A nanobody against a DUF2283 domain-containing protein

The binder covers a surface where helix, strands and loops meet on its target, a DUF2283 domain-containing protein from the DPANN group. Much of this surface is hydrophobic, made of phenylalanine, leucine, valine and proline, with polar and positively charged residues alongside. All structures and binding outcomes here are computed predictions, and none comes from an experiment.

Target sequence: MAIKIHYDEEDDVFTIYDDEHKPSETVEFSEFLNIDIDKNKGIVGLEIFYASEFFSALNKVITKTLLESINKVSVECKNYRNNWFMVLVFENNGEEIRVQLPPLRKSEYTSPLIASCE

Starting nanobody sequence: QVQLVESGGGLVQAGGSLRLSCAASGSISDIITVGWYRQAPGKERELVAAIWIKLGYPYYADSVKGRFTISRDNAKNTVYLQMNSLKPEDTAVYYCAASEFGLEFDYWGQGTQVTVSS

Predicted starting complex, target first:
């Protein structure tokens, strides 16, 4: 599985996706986040709107300039009771910058394919 | 360096309401989330609700969703937990917690007792 990223600087949209799977549906989680779902594989992509605002609210180190320079992201997740907790791991010049996303309910989402879940 | 002070606990009859407050002071500029945990005697401490304070995004455990509301007043550095339709099962010590990351909490208050009589 190869995780790809794309940052639309003009619209401030950050996208994380598995290019080997096409989503069968997209769910609006919030005004900041759409979740792309393959009905058989689960979560195959994330679309983050107002990305510089969203990420800086979760980790002040993340600026628009940093998002423009990022070339690799990995996704970790933890399995907790009724939720999936995803952590985005940004790699820039040998440093890791970590951002925890708001949790996803297991009743609404299957295991994230884009993440290594425990 | 971060101090959390809970208030608003007490004794209430089933079906009643209480509002808990968590006032934060000290080096709070890096706080990302504030949450409420509860622990009943003989039970594990459980996350009840949390709020990403800059985004205003709330999270609720299934057991309290629809009955409890978490909110923030960033001008007062205070987070509130409005607890409605209280049940005897809600009886616990409620702890305010704060995180610089997400749902992995670094700072804890001393707790406030909530007792719901039948």
């Amino acid at each position: 599985m190869a995780i790809k990223i794309h940052y639309d600087e003009e619209d401030d949209v950050f996208t994380i996706y598995d290019d080997e799977h096409k989503p069968s549906e997209t769910v609006e989680f919030s005004e900041f986040l759409n979740i792309d779902i393959d009905k058989n594989k689960g979560i195959v992509g994330l679309e983050i709107f107002y990305a510089s605002e969203f990420f800086s609210a979760l980790n002040k180190v993340i600026t628009k300039t940093l998002l423009e320079s990022i070339n690799k992201v990995s996704v970790e997740c933890k399995n907790y009771r009724n939720n999936w907790f995803m952590v985005l791991v940004f790699e820039n010049n040998g440093e890791e910058i970590r951002v925890q996303l708001p949790p996803l309910r297991k009743s609404e989402y299957t295991s994230p394919l884009i993440a290594s879940c425990e | 360096q971060v101090q959390l002070v809970e208030s608003g606990g007490g004794l209430v009859q089933a079906g009643g309401s209480l509002r808990l407050s968590c006032a934060a002071s000290g080096s709070i500029s890096d706080i990302i989330t504030v949450g409420w945990y509860r622990q009943a005697p003989g039970k594990e401490r459980e996350l009840v609700a949390a709020i990403w304070i800059k985004l205003g995004y709330p999270y609720y455990a299934d057991s309290v969703k629809g009955r409890f509301t978490i909110s923030r007043d960033n001008a007062k550095n205070t987070v509130y937990l409005q607890m409605n339709s209280l049940k005897p099962e809600d009886t616990a010590v409620y702890y305010c917690a704060a995180s610089e990351f997400g749902l992995e909490f670094d700072y804890w208050g001393q707790g406030t007792q909530v007792t719901v009589s039948s």

Numbering runs sequentially along each chain and follows no antibody scheme. In the starting model, the binder meets the target with all three of its variable loops, CDR1, CDR2 and CDR3, and with part of its framework. Each mutant is made from the best design so far and compared with it, and its changes carry forward only if it does better.

1. In the presence of D30E/L55V, predicted binding appears greatly diminished. The binder's D30, in CDR1, forms a salt bridge with target K60, while its L55, in CDR2, nestles among target F32, F54, A57 and L58. Glutamate keeps the charge but reaches farther, and the shorter valine may underfill that hydrophobic patch. The mutant cannot be placed reliably on the target, so its contacts are unknown and these explanations are inferences.

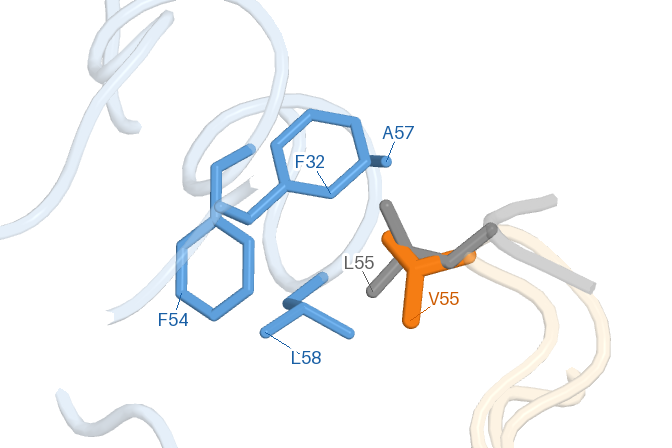
The binder's L55V change is shown with the old side chain in gray, the new one in orange, and target F32, F54, A57 and L58 in blue. Throughout, dashed lines are the polar contacts of just the one model drawn; some don't hold up in repeat predictions, and the text doesn't count them.

2. Y57R/Y59N is expected to weaken the complex severely. In the binder's CDR2, Y57 lies against target F29 and P102, and Y59 rests on target P103 while hydrogen bonding to target N83. Aromatic rings pair well with proline, so losing both plausibly removes useful packing, although the new arrangement is too uncertain to show this.

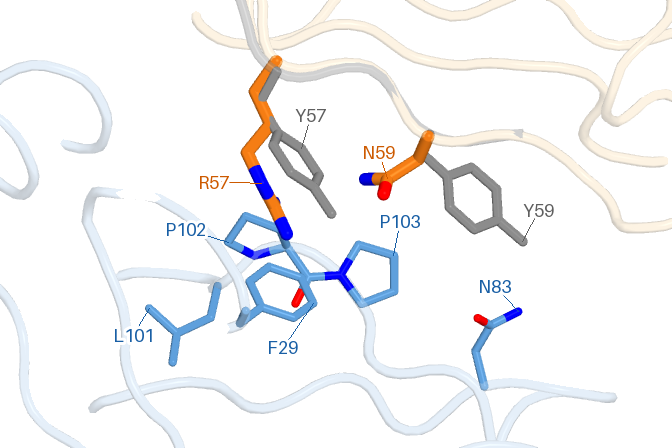
Y57R/Y59N is overlaid on the earlier design's pose, with target F29, N83, P102 and P103.

3. Y59T/L103T is predicted to be highly unfavorable for binding. The binder's L103, in CDR3, touches target F85 and makes a backbone hydrogen bond to target Q100. Threonine is smaller than either original residue and may reach neither F85 nor the tyrosine's partners, target N83 and P103. No dependable model of the complex emerges.

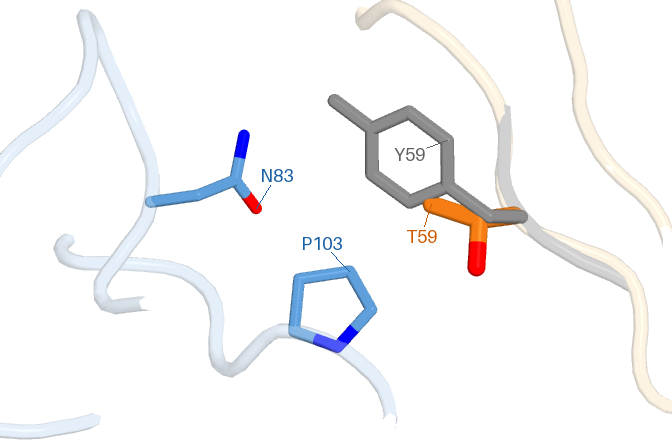
Y59T is superimposed on the earlier design's pose, beside target N83 and P103.

4. When introduced into this binder, D30L/L55F sharply impairs computed binding. Leucine cannot replace the salt bridge to target K60, and phenylalanine may be too bulky for the space beside target F32 and F54. With the mutant's placement unresolved, either change could be responsible.

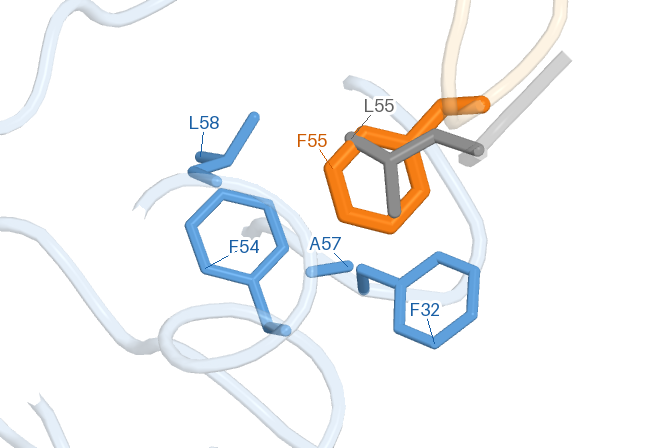
L55F is shown among target F32, F54, A57 and L58.

5. With G102Y/E104S, the binder is predicted to hold the target far less firmly. In its CDR3, G102 only grazes target Q100, and E104 forms a salt bridge with target K78. Serine gives up that charge, while tyrosine adds bulk where the loop may need glycine's small size or flexibility. The new contacts cannot be assigned.

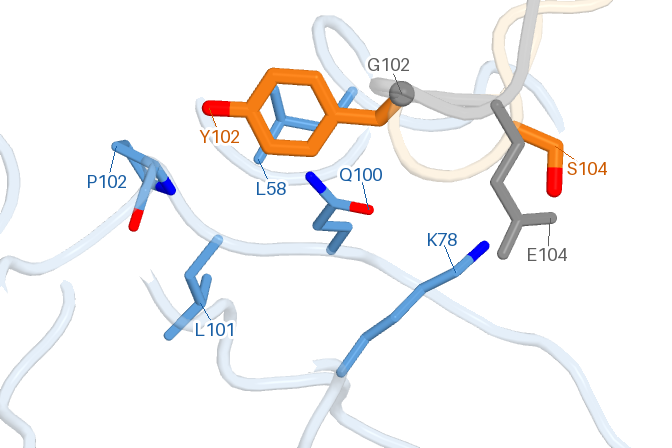
G102Y/E104S is shown with target L58, K78, Q100 and P102.

6. In the presence of D30Y/L55N, modelled binding appears much reduced. The binder loses the charge that pairs with target K60, and a polar amide replaces the leucine facing target F32, F54 and L58. Burying an amide without hydrogen-bond partners is costly, which may help explain why no clear binding position is found.

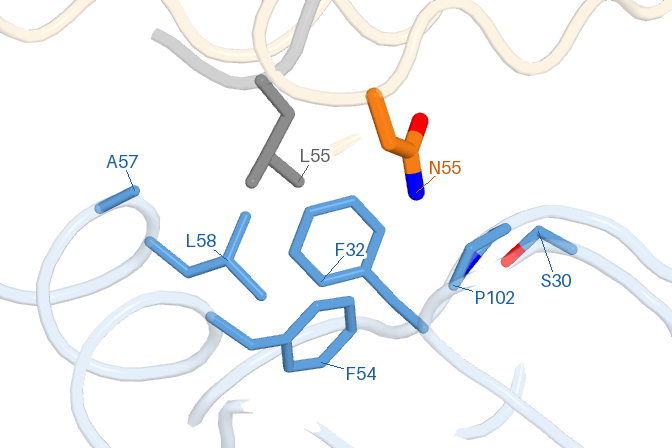
L55N is shown near target S30, F32, F54, A57 and L58.

7. Y59F/G102R is expected to weaken the complex greatly. Phenylalanine retains the ring that meets target P103 but lacks a hydroxyl to offer target N83. Arginine adds a long, charged side chain near target Q100. The resulting structure is uncertain, and the pairing leaves the value of the hydroxyl alone unknown.

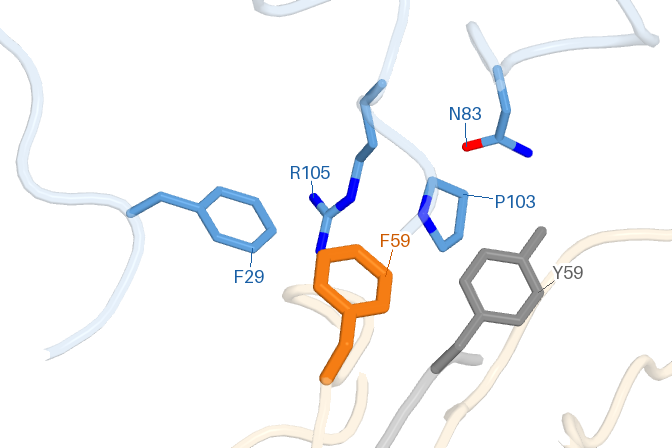
Y59F is shown with target F29, N83, P103 and R105.

8. K54G/Y57F is predicted to be roughly neutral for binding. The binder's K54, in CDR2, leans on target A57, which glycine scarcely reaches, while the binder's F57 keeps the tyrosine's contacts with target F29 and P102. Unless the effects cancel, neither the lysine side chain nor this hydroxyl seems to contribute much. The starting sequence remains the best design so far.

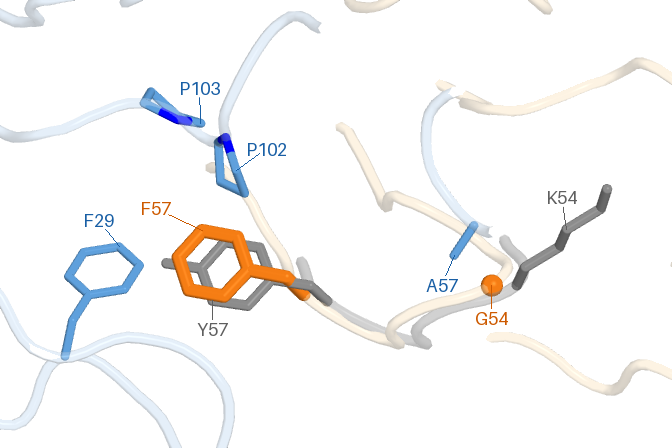
K54G/Y57F is shown with target F29, A57, P102 and P103.

9. When introduced into this binder, L55R/F101I severely impairs predicted binding. The binder's F101, in CDR3, spreads across target strand residues V87, R98, V99 and Q100, a surface that isoleucine may cover less well. Arginine also brings a charge to the position facing the hydrophobic patch around target L58. Neither new side chain can be located with confidence.

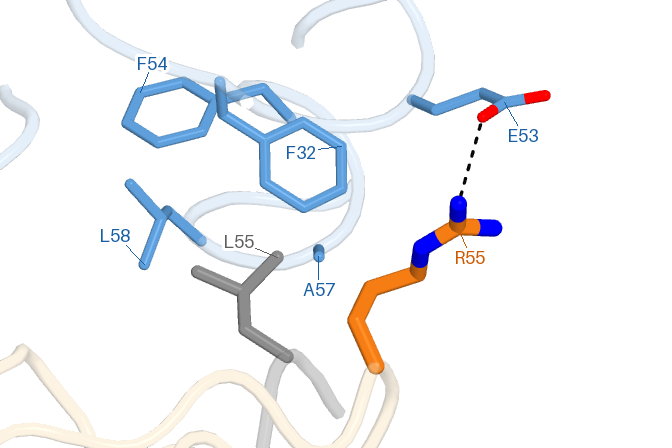
L55R is shown beside target F32, E53, F54, A57 and L58.

10. With L103D, the binder is expected to hold the target far less firmly. Here a single change accounts for the loss, although it yields no trustworthy bound structure. Aspartate could in principle keep the backbone hydrogen bond to target Q100, so the likelier problem is a short, charged side chain replacing leucine against target F85.

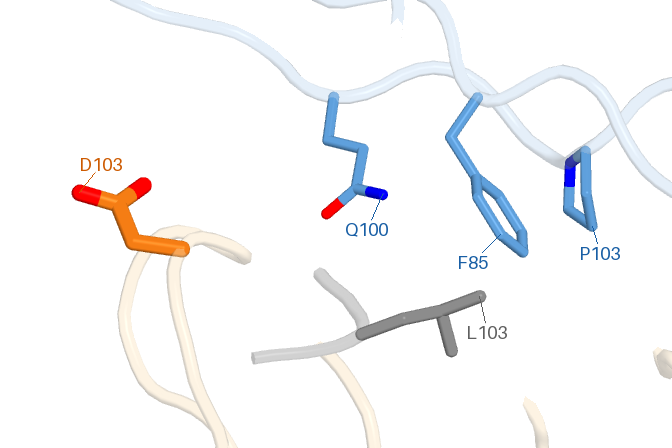
L103D is laid onto the earlier design's pose, with target F85, Q100 and P103.

11. In the presence of I32L/G102Q, computed binding appears greatly diminished. The binder's I32, in CDR1, contacts target L58. Leucine is similarly hydrophobic but branches differently, and glutamine may crowd or restrict the loop beside target Q100. The mutant's orientation is unclear, so contacts cannot separate these possibilities.

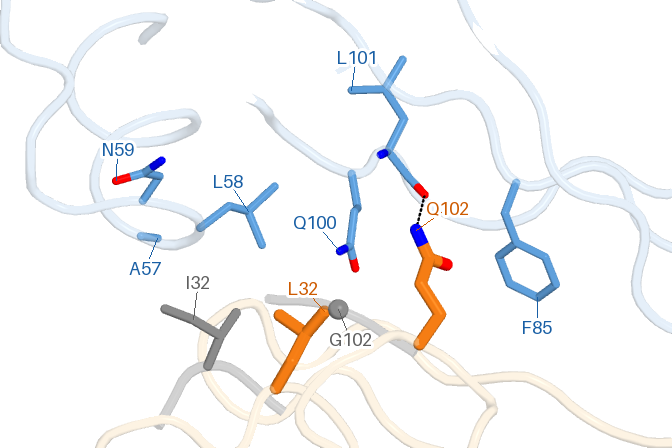
I32L/G102Q is shown with target A57, L58, F85 and Q100.

12. L55F/F101I is expected to leave the complex much weaker. Both binder positions stay hydrophobic, but the side chain facing target F32 and F54 grows, while the one over target V87 and V99 shrinks. No reliable fit is found, suggesting that shape matters at one or both sites.

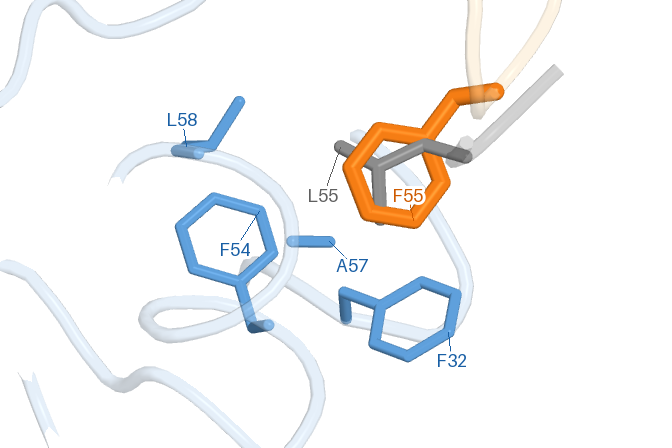
L55F is drawn with target F32, F54, A57 and L58.

13. F101Y/L103Y is predicted to be unfavorable for binding, though less so than the preceding mutant. One change adds a hydroxyl to the ring covering the target's strands, and the other puts a larger side chain by target F85. Crowding or burial of a hydroxyl could be the cost, but the modelled placement is too doubtful to tell.

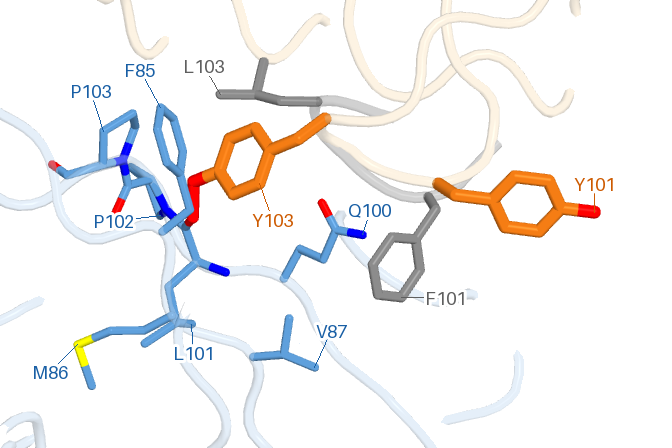
F101Y/L103Y is shown with target F85, V87, Q100 and P103.

14. When introduced into this binder, Y57I improves predicted binding. The tyrosine lies against target F29 and P102, whereas isoleucine keeps P102 and meets S30 in place of F29 in this model. Since phenylalanine brings no evident gain in mutant 8, the benefit probably comes from a compact, branched shape more than from losing the hydroxyl. Y57I is carried forward.

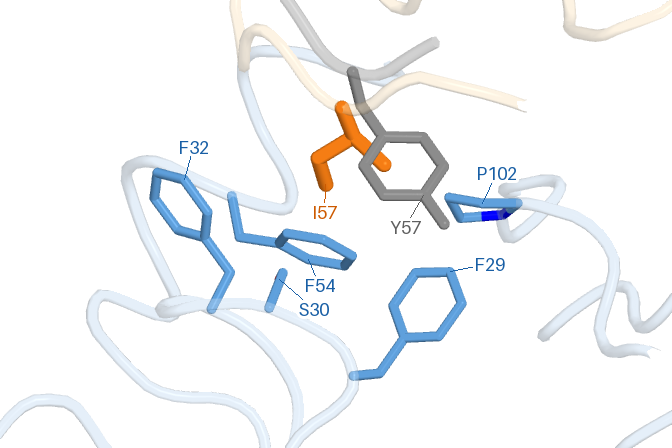
Y57I is shown with target F29, S30, F32, F54 and P102.

15. With Y59R, the binder is predicted to hold the target far less firmly. In the best design so far, its Y59 fits against target N83 and P103 and hydrogen bonds to N83. Arginine's contacts cannot be established, but it lacks the aromatic ring and might be repelled by target R105. This single change is the clearest evidence for keeping the tyrosine.

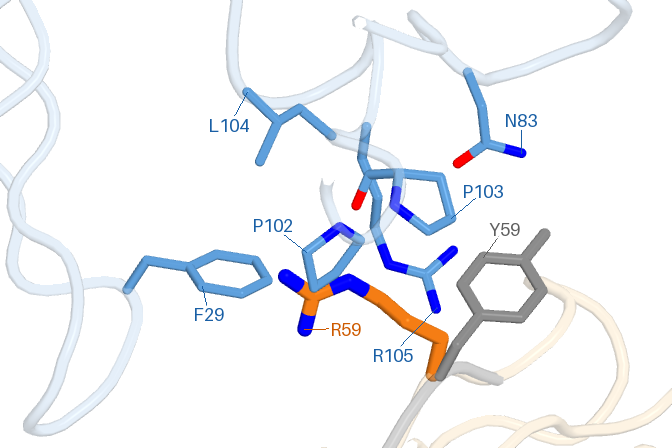
Y59R is overlaid on the earlier design's pose, near target F29, N83, P103 and R105.

16. In the presence of K54F, modelled binding appears sharply diminished. The binder's lysine touches only target A57, and the mutant has no well-defined position, so the contacts do not explain so large a loss. Given that glycine is tolerated in mutant 8, a bulky, wholly nonpolar ring may be the difficulty.

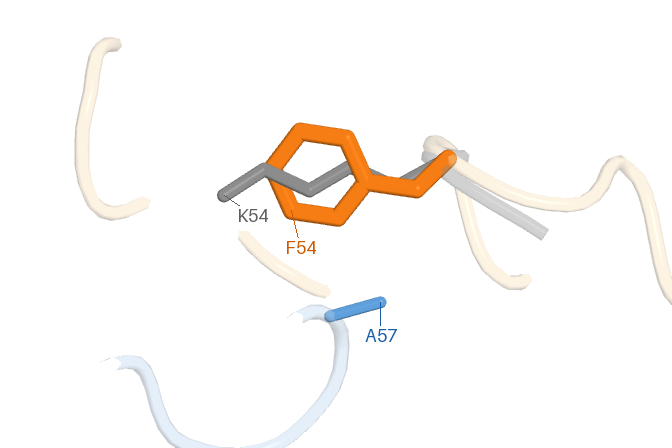
The binder's K54F change is placed on the earlier design's pose, beside target A57.

17. K54H/L103M is expected to strengthen the complex. Histidine, smaller and more polar than phenylalanine, preserves the contact with target A57. The binder's L103 now touches target F85 and P103; methionine keeps P103 and the backbone hydrogen bond to target Q100, but loses F85 in this model. Its flexible, nonpolar chain may settle more easily, though neither change can be credited alone. Both join Y57I in the best design so far.

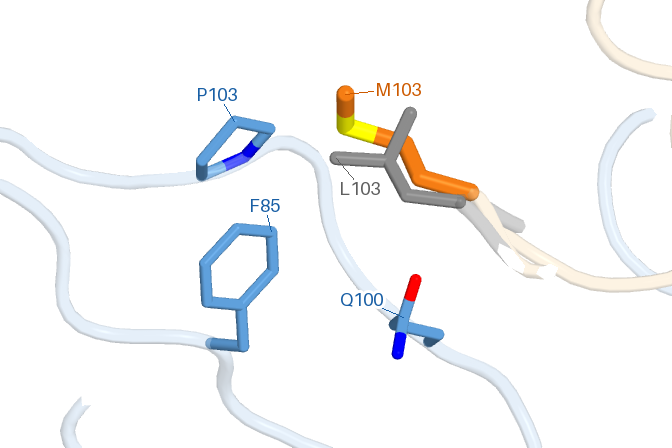
L103M is shown with target F85, Q100 and P103.

18. I32V/W52F is predicted to be favorable for binding. Both side chains shrink yet keep their partners: the binder's V32 meets target L58, and its F52, in CDR2, meets target L58, P102 and P103. The binder's F101 also regains contact with target V87. The smaller pair may let the loops seat better, and both changes are kept, with their separate contributions unknown.

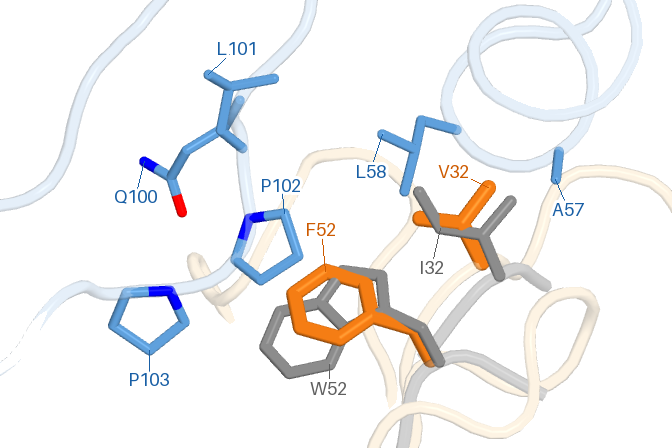
I32V/W52F is shown with target A57, L58, P102 and P103.

19. When introduced into this binder, H54F/L55Y greatly impairs computed binding. The binder's H54 rests on target A57, and its L55 fills the patch formed by target F32, F54, A57 and L58. Larger neighboring rings may overcrowd this area, though no credible complex is available to confirm it. Phenylalanine at binder position 54 is already harmful alone, so the tyrosine's share is unclear. Neither change is kept.

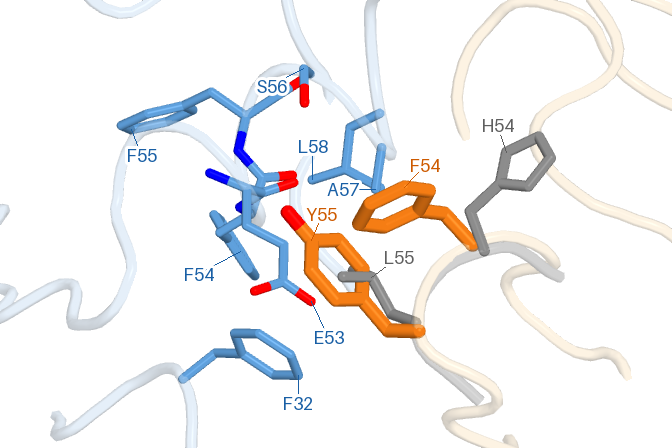
The binder's H54F/L55Y is laid onto the earlier design's pose, with target F32, F54, A57 and L58.

The best design overall is mutant 18, which carries I32V/W52F/K54H/Y57I/L103M and is predicted to bind far better than the starting nanobody, with a confidently modelled interface.

Final sequence: QVQLVESGGGLVQAGGSLRLSCAASGSISDIVTVGWYRQAPGKERELVAAIFIHLGIPYYADSVKGRFTISRDNAKNTVYLQMNSLKPEDTAVYYCAASEFGMEFDYWGQGTQVTVSS

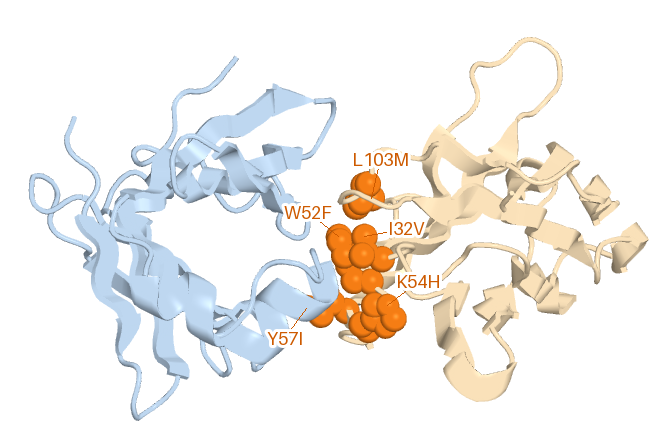
The whole final complex is shown with the target in pale blue, the binder in pale orange, and the side chains that differ from the start as orange spheres.

Against this target, the predictions favor closely fitted hydrophobic side chains over added bulk. Binder L55 occupies the patch around target F32, F54 and L58, with binder V32 and F52 also meeting L58. Isoleucine suits binder position 57, touching target F29, S30 and P102 in the final model, and is the only improvement isolated by a single change. In CDR3, the favored residues are phenylalanine at 101, across the target's strands, and a flexible nonpolar residue at 103, where the final methionine touches both target F85 and P103 and keeps the backbone hydrogen bond to Q100.

Around this core, the predictions favor binder Y59, which offers a ring to target P103 and a hydrogen bond to target N83, and they accommodate histidine at binder position 54. Acidic binder residues complement the target's positive charges: D30 pairs with target K60, and framework E44 and D62 with target R81 and R105, respectively. The clearest things to avoid in the binder are phenylalanine at 54, arginine at 59 and aspartate at 103. Keeping its D30, L55, F101 and G102 also looks prudent, since every mutant that replaces one is predicted to bind worse, although none of them is changed alone.